The target was an NADH-quinone oxidoreductase from the FCB group, possibly a single domain of it: MIDGIKEQKDPNFYIDDIKERFGEKILDTAHPRQSRIYILVDKKDAPEIVKYIFYEYAGRHSISSGVDTPDGVEILYHMALDNQRDIFINVKTLVPREDFRIESIGKDIPAFEWIEREIHELFGVEFVGHPDIRHLLLADDWPEGKYPMRKDFRKDF

The starting design was a 66-residue minibinder: MGILRRIHEILKRKVETSNIGEELRNYLRGKLEFISRLIEFAEDEEDVGEALRYLTTVAILIPRHQ

Structure prediction before any mutation:
Amino acid sequence: MIDGIKEQKDPNFYIDDIKERFGEKILDTAHPRQSRIYILVDKKDAPEIVKYIFYEYAGRHSISSGVDTPDGVEILYHMALDNQRDIFINVKTLVPREDFRIESIGKDIPAFEWIEREIHELFGVEFVGHPDIRHLLLADDWPEGKYPMRKDFRKDF
Amino acid sequence: MGILRRIHEILKRKVETSNIGEELRNYLRGKLEFISRLIEFAEDEEDVGEALRYLTTVAILIPRHQ
């Protein structure tokens, strides 16, 4: 049952529940405005936490983005809650350059397959266990190792 | 906010009319639906910028050689 007639929850309700559930795995939290909750986690814990939000808060509508930083690619899993349309929970994690992979969520939840293809194609992050990693944007003859959203991208082909 | 909705409408038409596979089209439809919700609940300049960045990712995902 969706709680649409019941009171809307304060963002701290979700933050407190996640901190209680996951403890030290939650590295930092913020809600700089009513509609945005940010949860910082290590990449090894991100899949478990995203799945929790997906199933427990009905956060089944999601998109993701990446940011290329000196230390690696930051992935943001941007999740919309079915039961409270004005809240987005954003799980942020860093995929370090020296270990440029993260466990696939798409292997367990099909809704994440295309999200992960997008990030892989644009940034080069490996999603370990992904069932069908393919190019979305780039021509079939696009060179391996050329990722157009990375800061070191050079078009030399 | 009008500019975001205008860009969203342009991209929605491109997704529906572009020569792309149906799996990609469905993915982009869902992505645009999510972005529409981001625009609906945008509260400040950061939210507007966020929505615009996601709209840009839709534009990138539509093949250039249509």

The site centred on a sheet of target strands bearing R36, S62 to V67, H78 to A80 and F88. It was flanked by helical residues W114, I115 and E118, and by loops carrying R33 and R85. The binder met it with its second and third helices. Every structure and binding effect described here was computed, not measured. Each mutant was built on, and compared with, the best design so far, called the template.

The first mutant combined E23I, E46V and D47W. E23 had rested on target W114 and paired with R134, while E46 and D47 had formed salt bridges to target R33, and D47 also to R36. The bottom line was far poorer predicted binding. The mutant could not be placed reliably on the target, so its contacts were unknown. Removing the acidic partners of these arginines was a plausible cause, though no edit could be singled out.

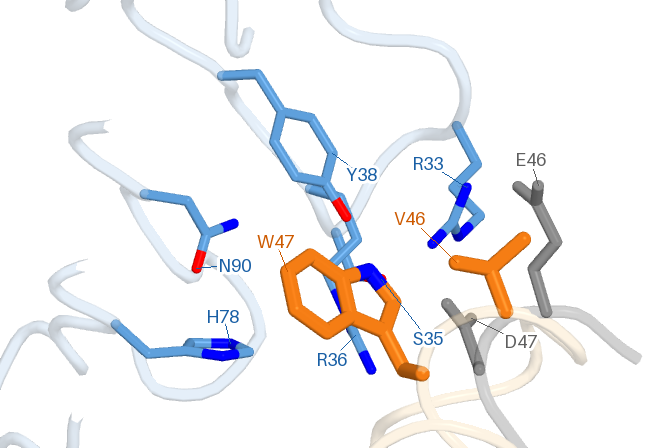
D47W and E46V, laid onto the template's pose near target R33 and R36, with old side chains gray, new ones orange and target residues blue. Dashes in these pictures mark polar contacts in a single prediction; the text follows the consensus of the predictions, so the two can differ.

R64K changed a binder loop residue that had no lasting contact with the target. With this edit made, recognition was predicted to continue essentially unaltered. The lysine found no partner either, and the template was retained.

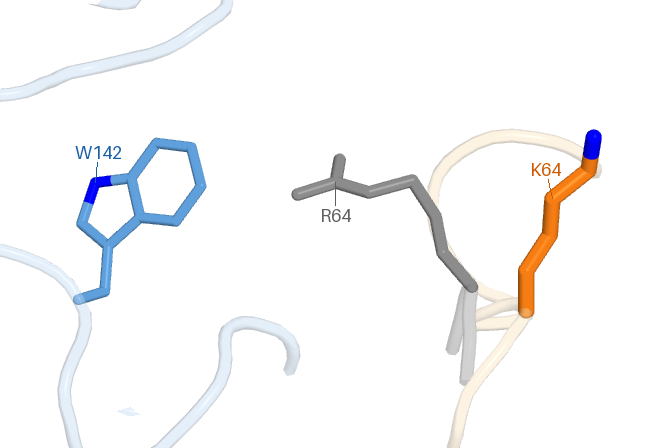
R64K, shown with target W142.

F41Y added a hydroxyl to a helix 2 ring that lay against target R85, D86 and F88. Modelled affinity was neither appreciably raised nor lowered, and the edit was not kept. The tyrosine held R85 and D86 but lost F88, suggesting that either ring could serve against this loop.

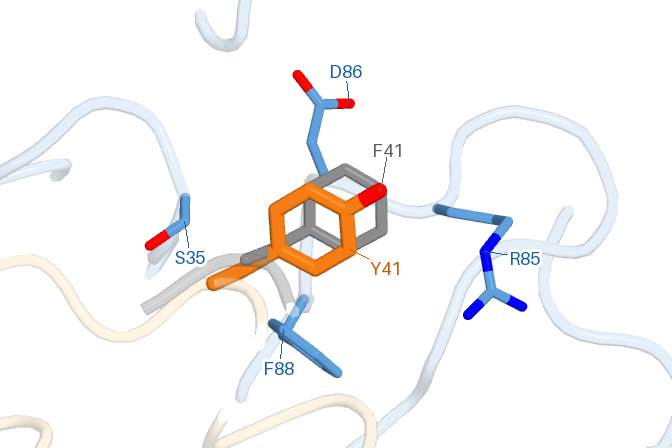
F41Y among target S35, R85, D86 and F88.

G30A placed a methyl group on a helix 2 glycine whose backbone was hydrogen-bonded to target H61. Grafting it onto the template left the predicted grip about the same. The alanine made no persistent contact, so that bond apparently mattered little. The glycine stayed.

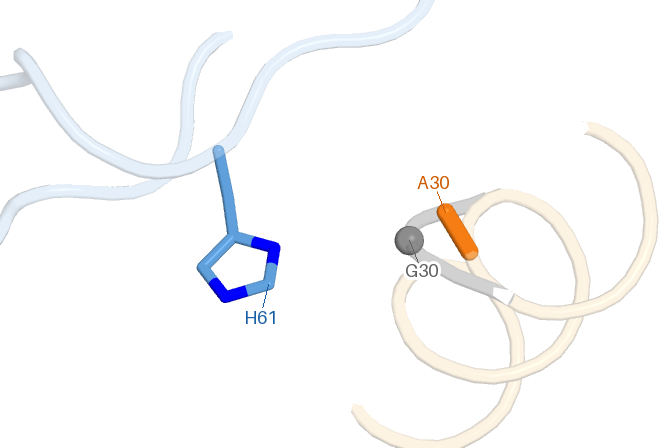
G30A beside target H61.

The next mutant paired F34Q with T57Y. Binder F34 had nestled among target H61, S62, I63, H78, M79, A80 and F88, whereas T57 only grazed E118. The computed result was poorer binding. The glutamine retained only I63, while the tyrosine reached target S65 and M149 and hydrogen-bonded to the backbone of G66. A polar amide was probably a poor replacement for a ring in this largely nonpolar pocket, although the two edits were not separated.

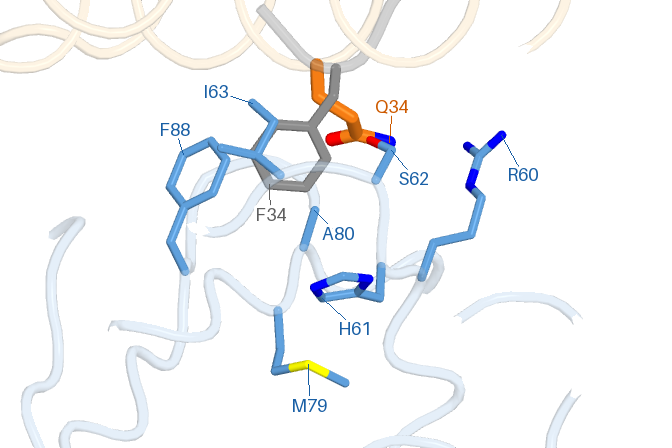
F34Q with target H61, S62, I63, M79, A80 and F88.

F34Y and L61W enlarged both the pocket phenylalanine and a helix 3 leucine that touched target E118 and L137. Recognition was predicted to deteriorate. The tyrosine kept much of the pocket but lost target H61 and M79, and the tryptophan exchanged E118 for L122 and L138. Elsewhere, binder L24 left target W114 and binder L38 left H78. Extra bulk at either position may have shifted the helices.

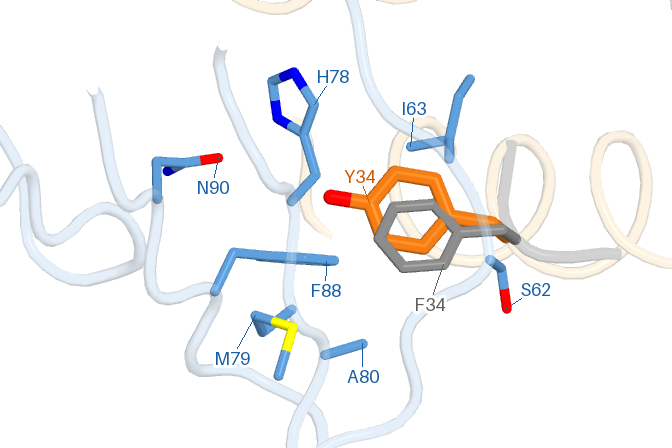
F34Y with target S62, I63, H78, M79, A80 and F88.

R37K, L38A and L61K were made together. Binder R37 had lain along target A80, R85 and F88 and hydrogen-bonded to the backbone of L81 and R85. Binder L38 had touched target H78 and F88, and L61 had touched E118 and L137. Relative to the template, modelled affinity was lowered. All three replacements merely brushed the target, and binder F34 lost M79. Lysine lacks arginine's flat, hydrogen-bonding guanidinium, and both leucines had supplied nonpolar surface, so any of the edits could have contributed.

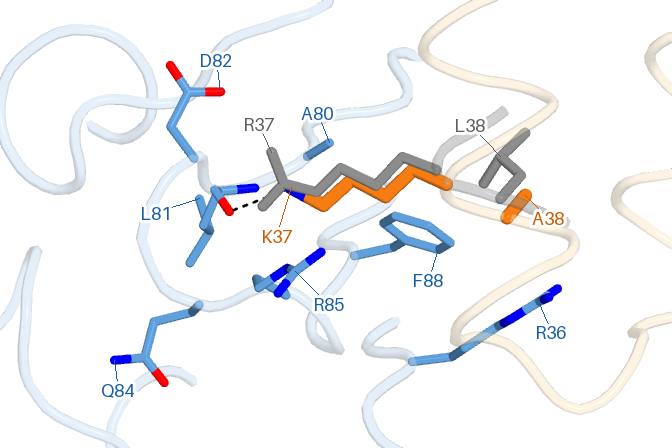
R37K and L38A near target R36, A80, L81, R85 and F88.

Another mutant joined F41Y, at the ring against target R85, D86 and F88, with Y54N. Binder Y54 had covered target I63, S64, S65 and H78, hydrogen-bonding to the last two. Grafting the pair onto the template improved its predicted grip, and this mutant became the template. Y41 kept the phenylalanine's partners and added a backbone hydrogen bond with target S35. N54 only skimmed the sheet, binder T57 settled against target E118, and binder L38 lost H78. Since F41Y alone had been neutral, the gain presumably came from Y54N or the combination. A smaller residue may have let helix 3 seat better, but the contacts did not establish this.

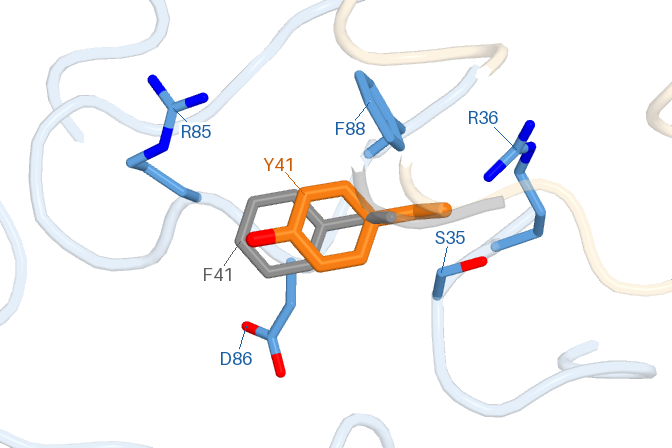
F41Y with target S35, R36, R85, D86 and F88.

E23F, Y27I and E50D came next. Binder E23 had touched target W114, and Y27 had lain against W114, I115 and E118, hydrogen-bonding to the glutamate. E50 had bridged to target R36, hydrogen-bonded to target Y38 and touched H78. The bottom line was a large loss of predicted binding, with no dependable placement of the binder. Isoleucine could not supply the tyrosine's hydrogen bond, and aspartate may have been too short for its partners, but the individual effects remained unknown.

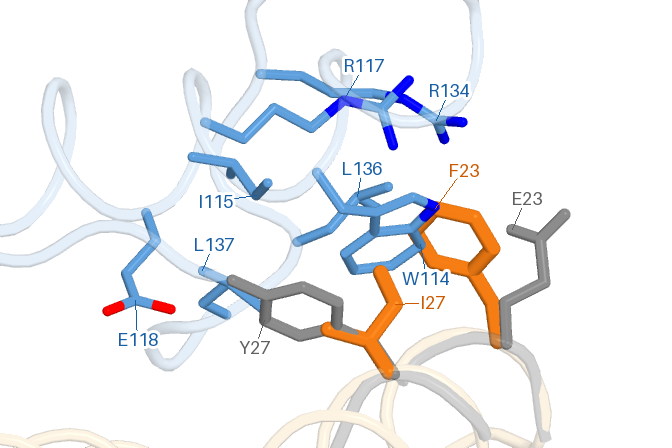
Y27I and E23F, laid onto the template's pose near target W114, I115, E118 and R134.

P63K replaced a binder loop proline that made no regular contact with the target. Recognition was predicted to deteriorate sharply. The lysine also stayed clear, yet the interface shifted: binder L61 and H65 gained target L136, while binder L24, G30 and F34 lost target L137, H61 and M79, respectively. Proline restricts the backbone, so it may have held the binder's tail in a shape that suited the rest of the interface.

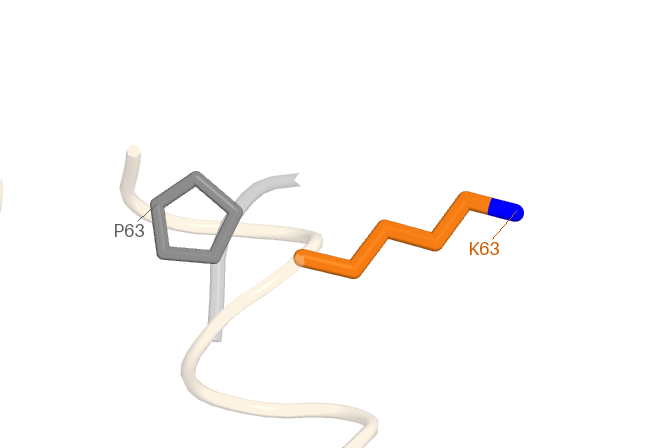
P63K, with the old binder laid onto the new pose and no target residue near enough to draw.

R64K was then made on the template carrying Y41 and N54, where the arginine still had no stable partner. Computed affinity was raised, and the edit was carried forward. The lysine's only notable neighbour was target K155, a like charge, so the contacts did not explain the gain. The same edit had been neutral earlier, suggesting that its effect depended on the surrounding design.

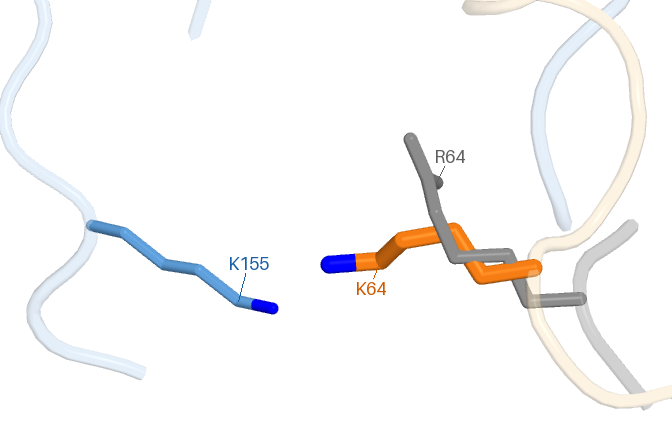
R64K, shown with target K155.

I35M and Y41S altered helix 2. Binder I35 had grazed target I63, and Y41 had covered R85, D86 and F88, with a backbone hydrogen bond to S35. Grafting them onto the template greatly loosened its predicted grip. The methionine still only grazed I63. The serine hydrogen-bonded to target R36 but abandoned the ring's partners, and binder R37 lost its bond to the L81 backbone. Loss of the aromatic surface was the likelier cause, though I35M was not tested alone.

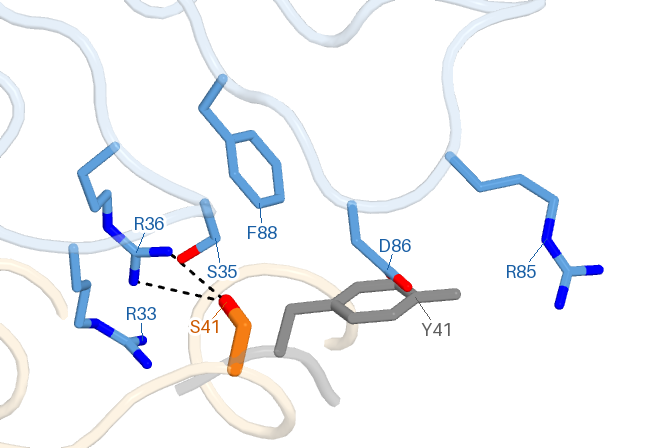
Y41S with target S35, R36, R85, D86 and F88.

F34L was combined with E46Y, changing the phenylalanine in the sheet pocket and a glutamate paired with target R33. The modelled outcome was far poorer binding. The leucine touched target H61, S62 and I63 but no longer H78, M79, A80 or F88, and the tyrosine scarcely met R33. Binder G30 and K31 also lost hydrogen bonds. Either an underfilled pocket or the broken salt bridge could have been responsible.

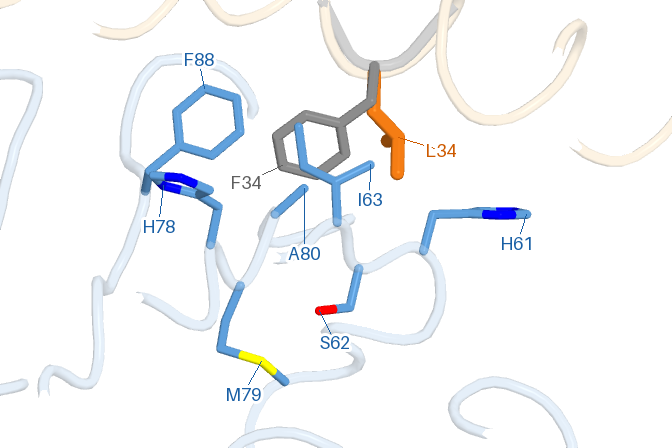
F34L with target H61, S62, I63, H78, M79, A80 and F88.

L38M changed a binder residue that lay on target F88 and made a backbone hydrogen bond with R36. Recognition was predicted to continue much as before, and the template stood. Methionine preserved both interactions, as suited a nonpolar side chain of similar size, and binder N54 came to rest on target I63.

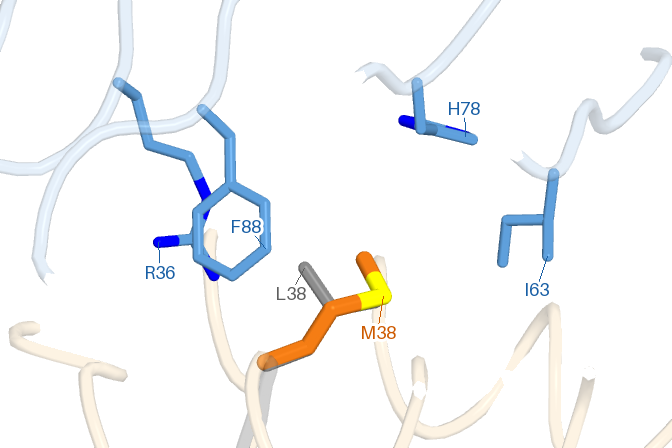
L38M with target R36, I63, H78 and F88.

F34L was also made alone, removing the ring that spanned the pocket from target H61 to F88. Predicted affinity was greatly lowered. The leucine again reached only H61, S62 and I63, and binder G30 and K31 again lost their bonds to target H61 and S64. This edit therefore sufficed for a large loss without E46Y. Nonpolar character was apparently not enough, and the pocket seemed to need the length and flat face of the ring.

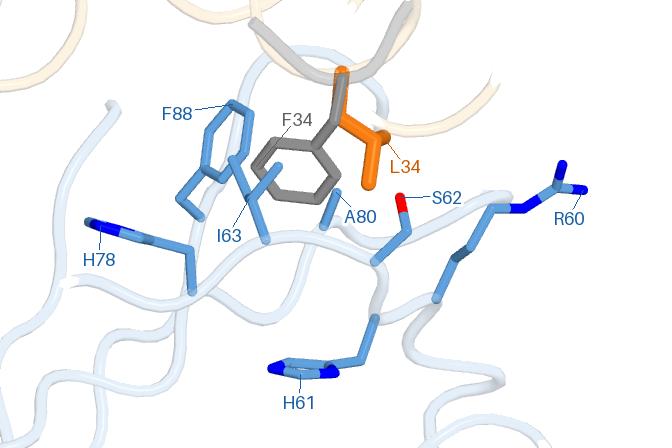
F34L with target H61, S62, I63, H78, A80 and F88.

L38M was then joined by A42V and A51I. Binder L38 had contacted target F88 and R36, A42 had brushed R36, and A51 had made no consistent contact. Grafting all three onto the template improved its predicted grip, and they were kept. M38 retained the leucine's contacts, while V42 and I51 touched R36 only lightly. Binder R37 gained target A80 and E43 settled against target Q34 and S35, although E46 and D47 lost their salt bridges to R33. As L38M alone had been neutral, the larger residues at 42 and 51 may have helped by adjusting how the binder's helices fitted together.

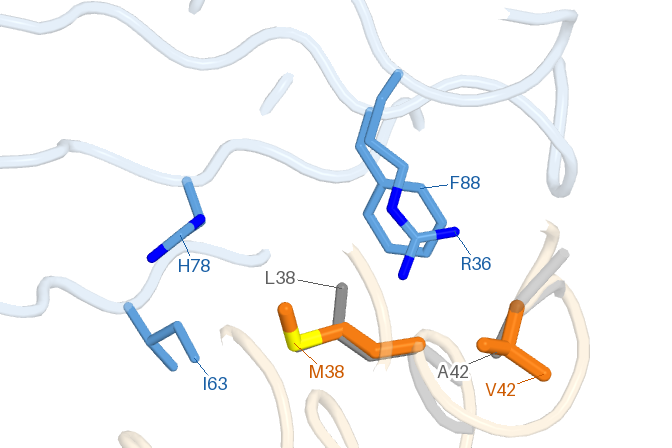
L38M and A42V with target R36, I63, H78 and F88.

That mutant was the best design overall. It carried L38M, F41Y, A42V, A51I, Y54N and R64K, had a confidently modelled interface, and was predicted to bind far better than the start: MGILRRIHEILKRKVETSNIGEELRNYLRGKLEFISRMIEYVEDEEDVGEILRNLTTVAILIPKHQ

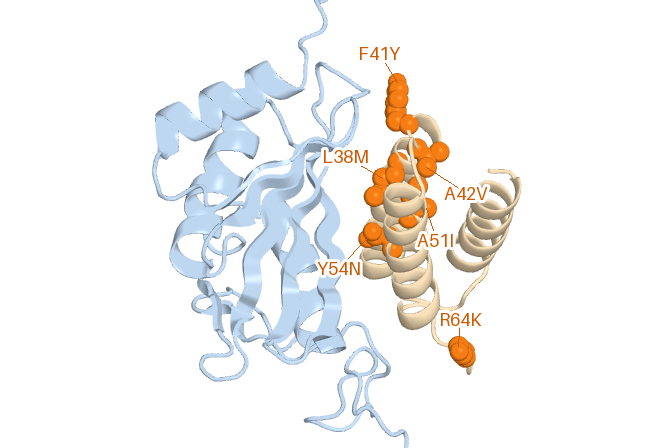
The whole final complex, with the target pale blue, the binder pale orange and side chains that differ from the start as orange spheres.

The predictions favored, above all, phenylalanine at binder position 34, filling the pocket between target I63, H78, A80 and F88. Leucine failed there on its own, and glutamine and tyrosine both appeared in poorer mutants. They also favored an aromatic ring at 41 against target R85 and D86, leucine or methionine at 38 on F88, and proline at 63, although it made no steady contact.

On evidence from combined edits only, they favored keeping binder R37 along the target's R85 loop, Y27 against W114 and E118, L61 beside L137, and acids at 47 and 50 facing R36. The salt bridges to target R33 appeared dispensable. Asparagine at 54, valine at 42, isoleucine at 51 and lysine at 64 accompanied predicted gains while touching the target little, so more contact was not always better. The changes to avoid were shrinking the rings at 34 and 41, replacing the loop proline, and altering several acidic anchors at once.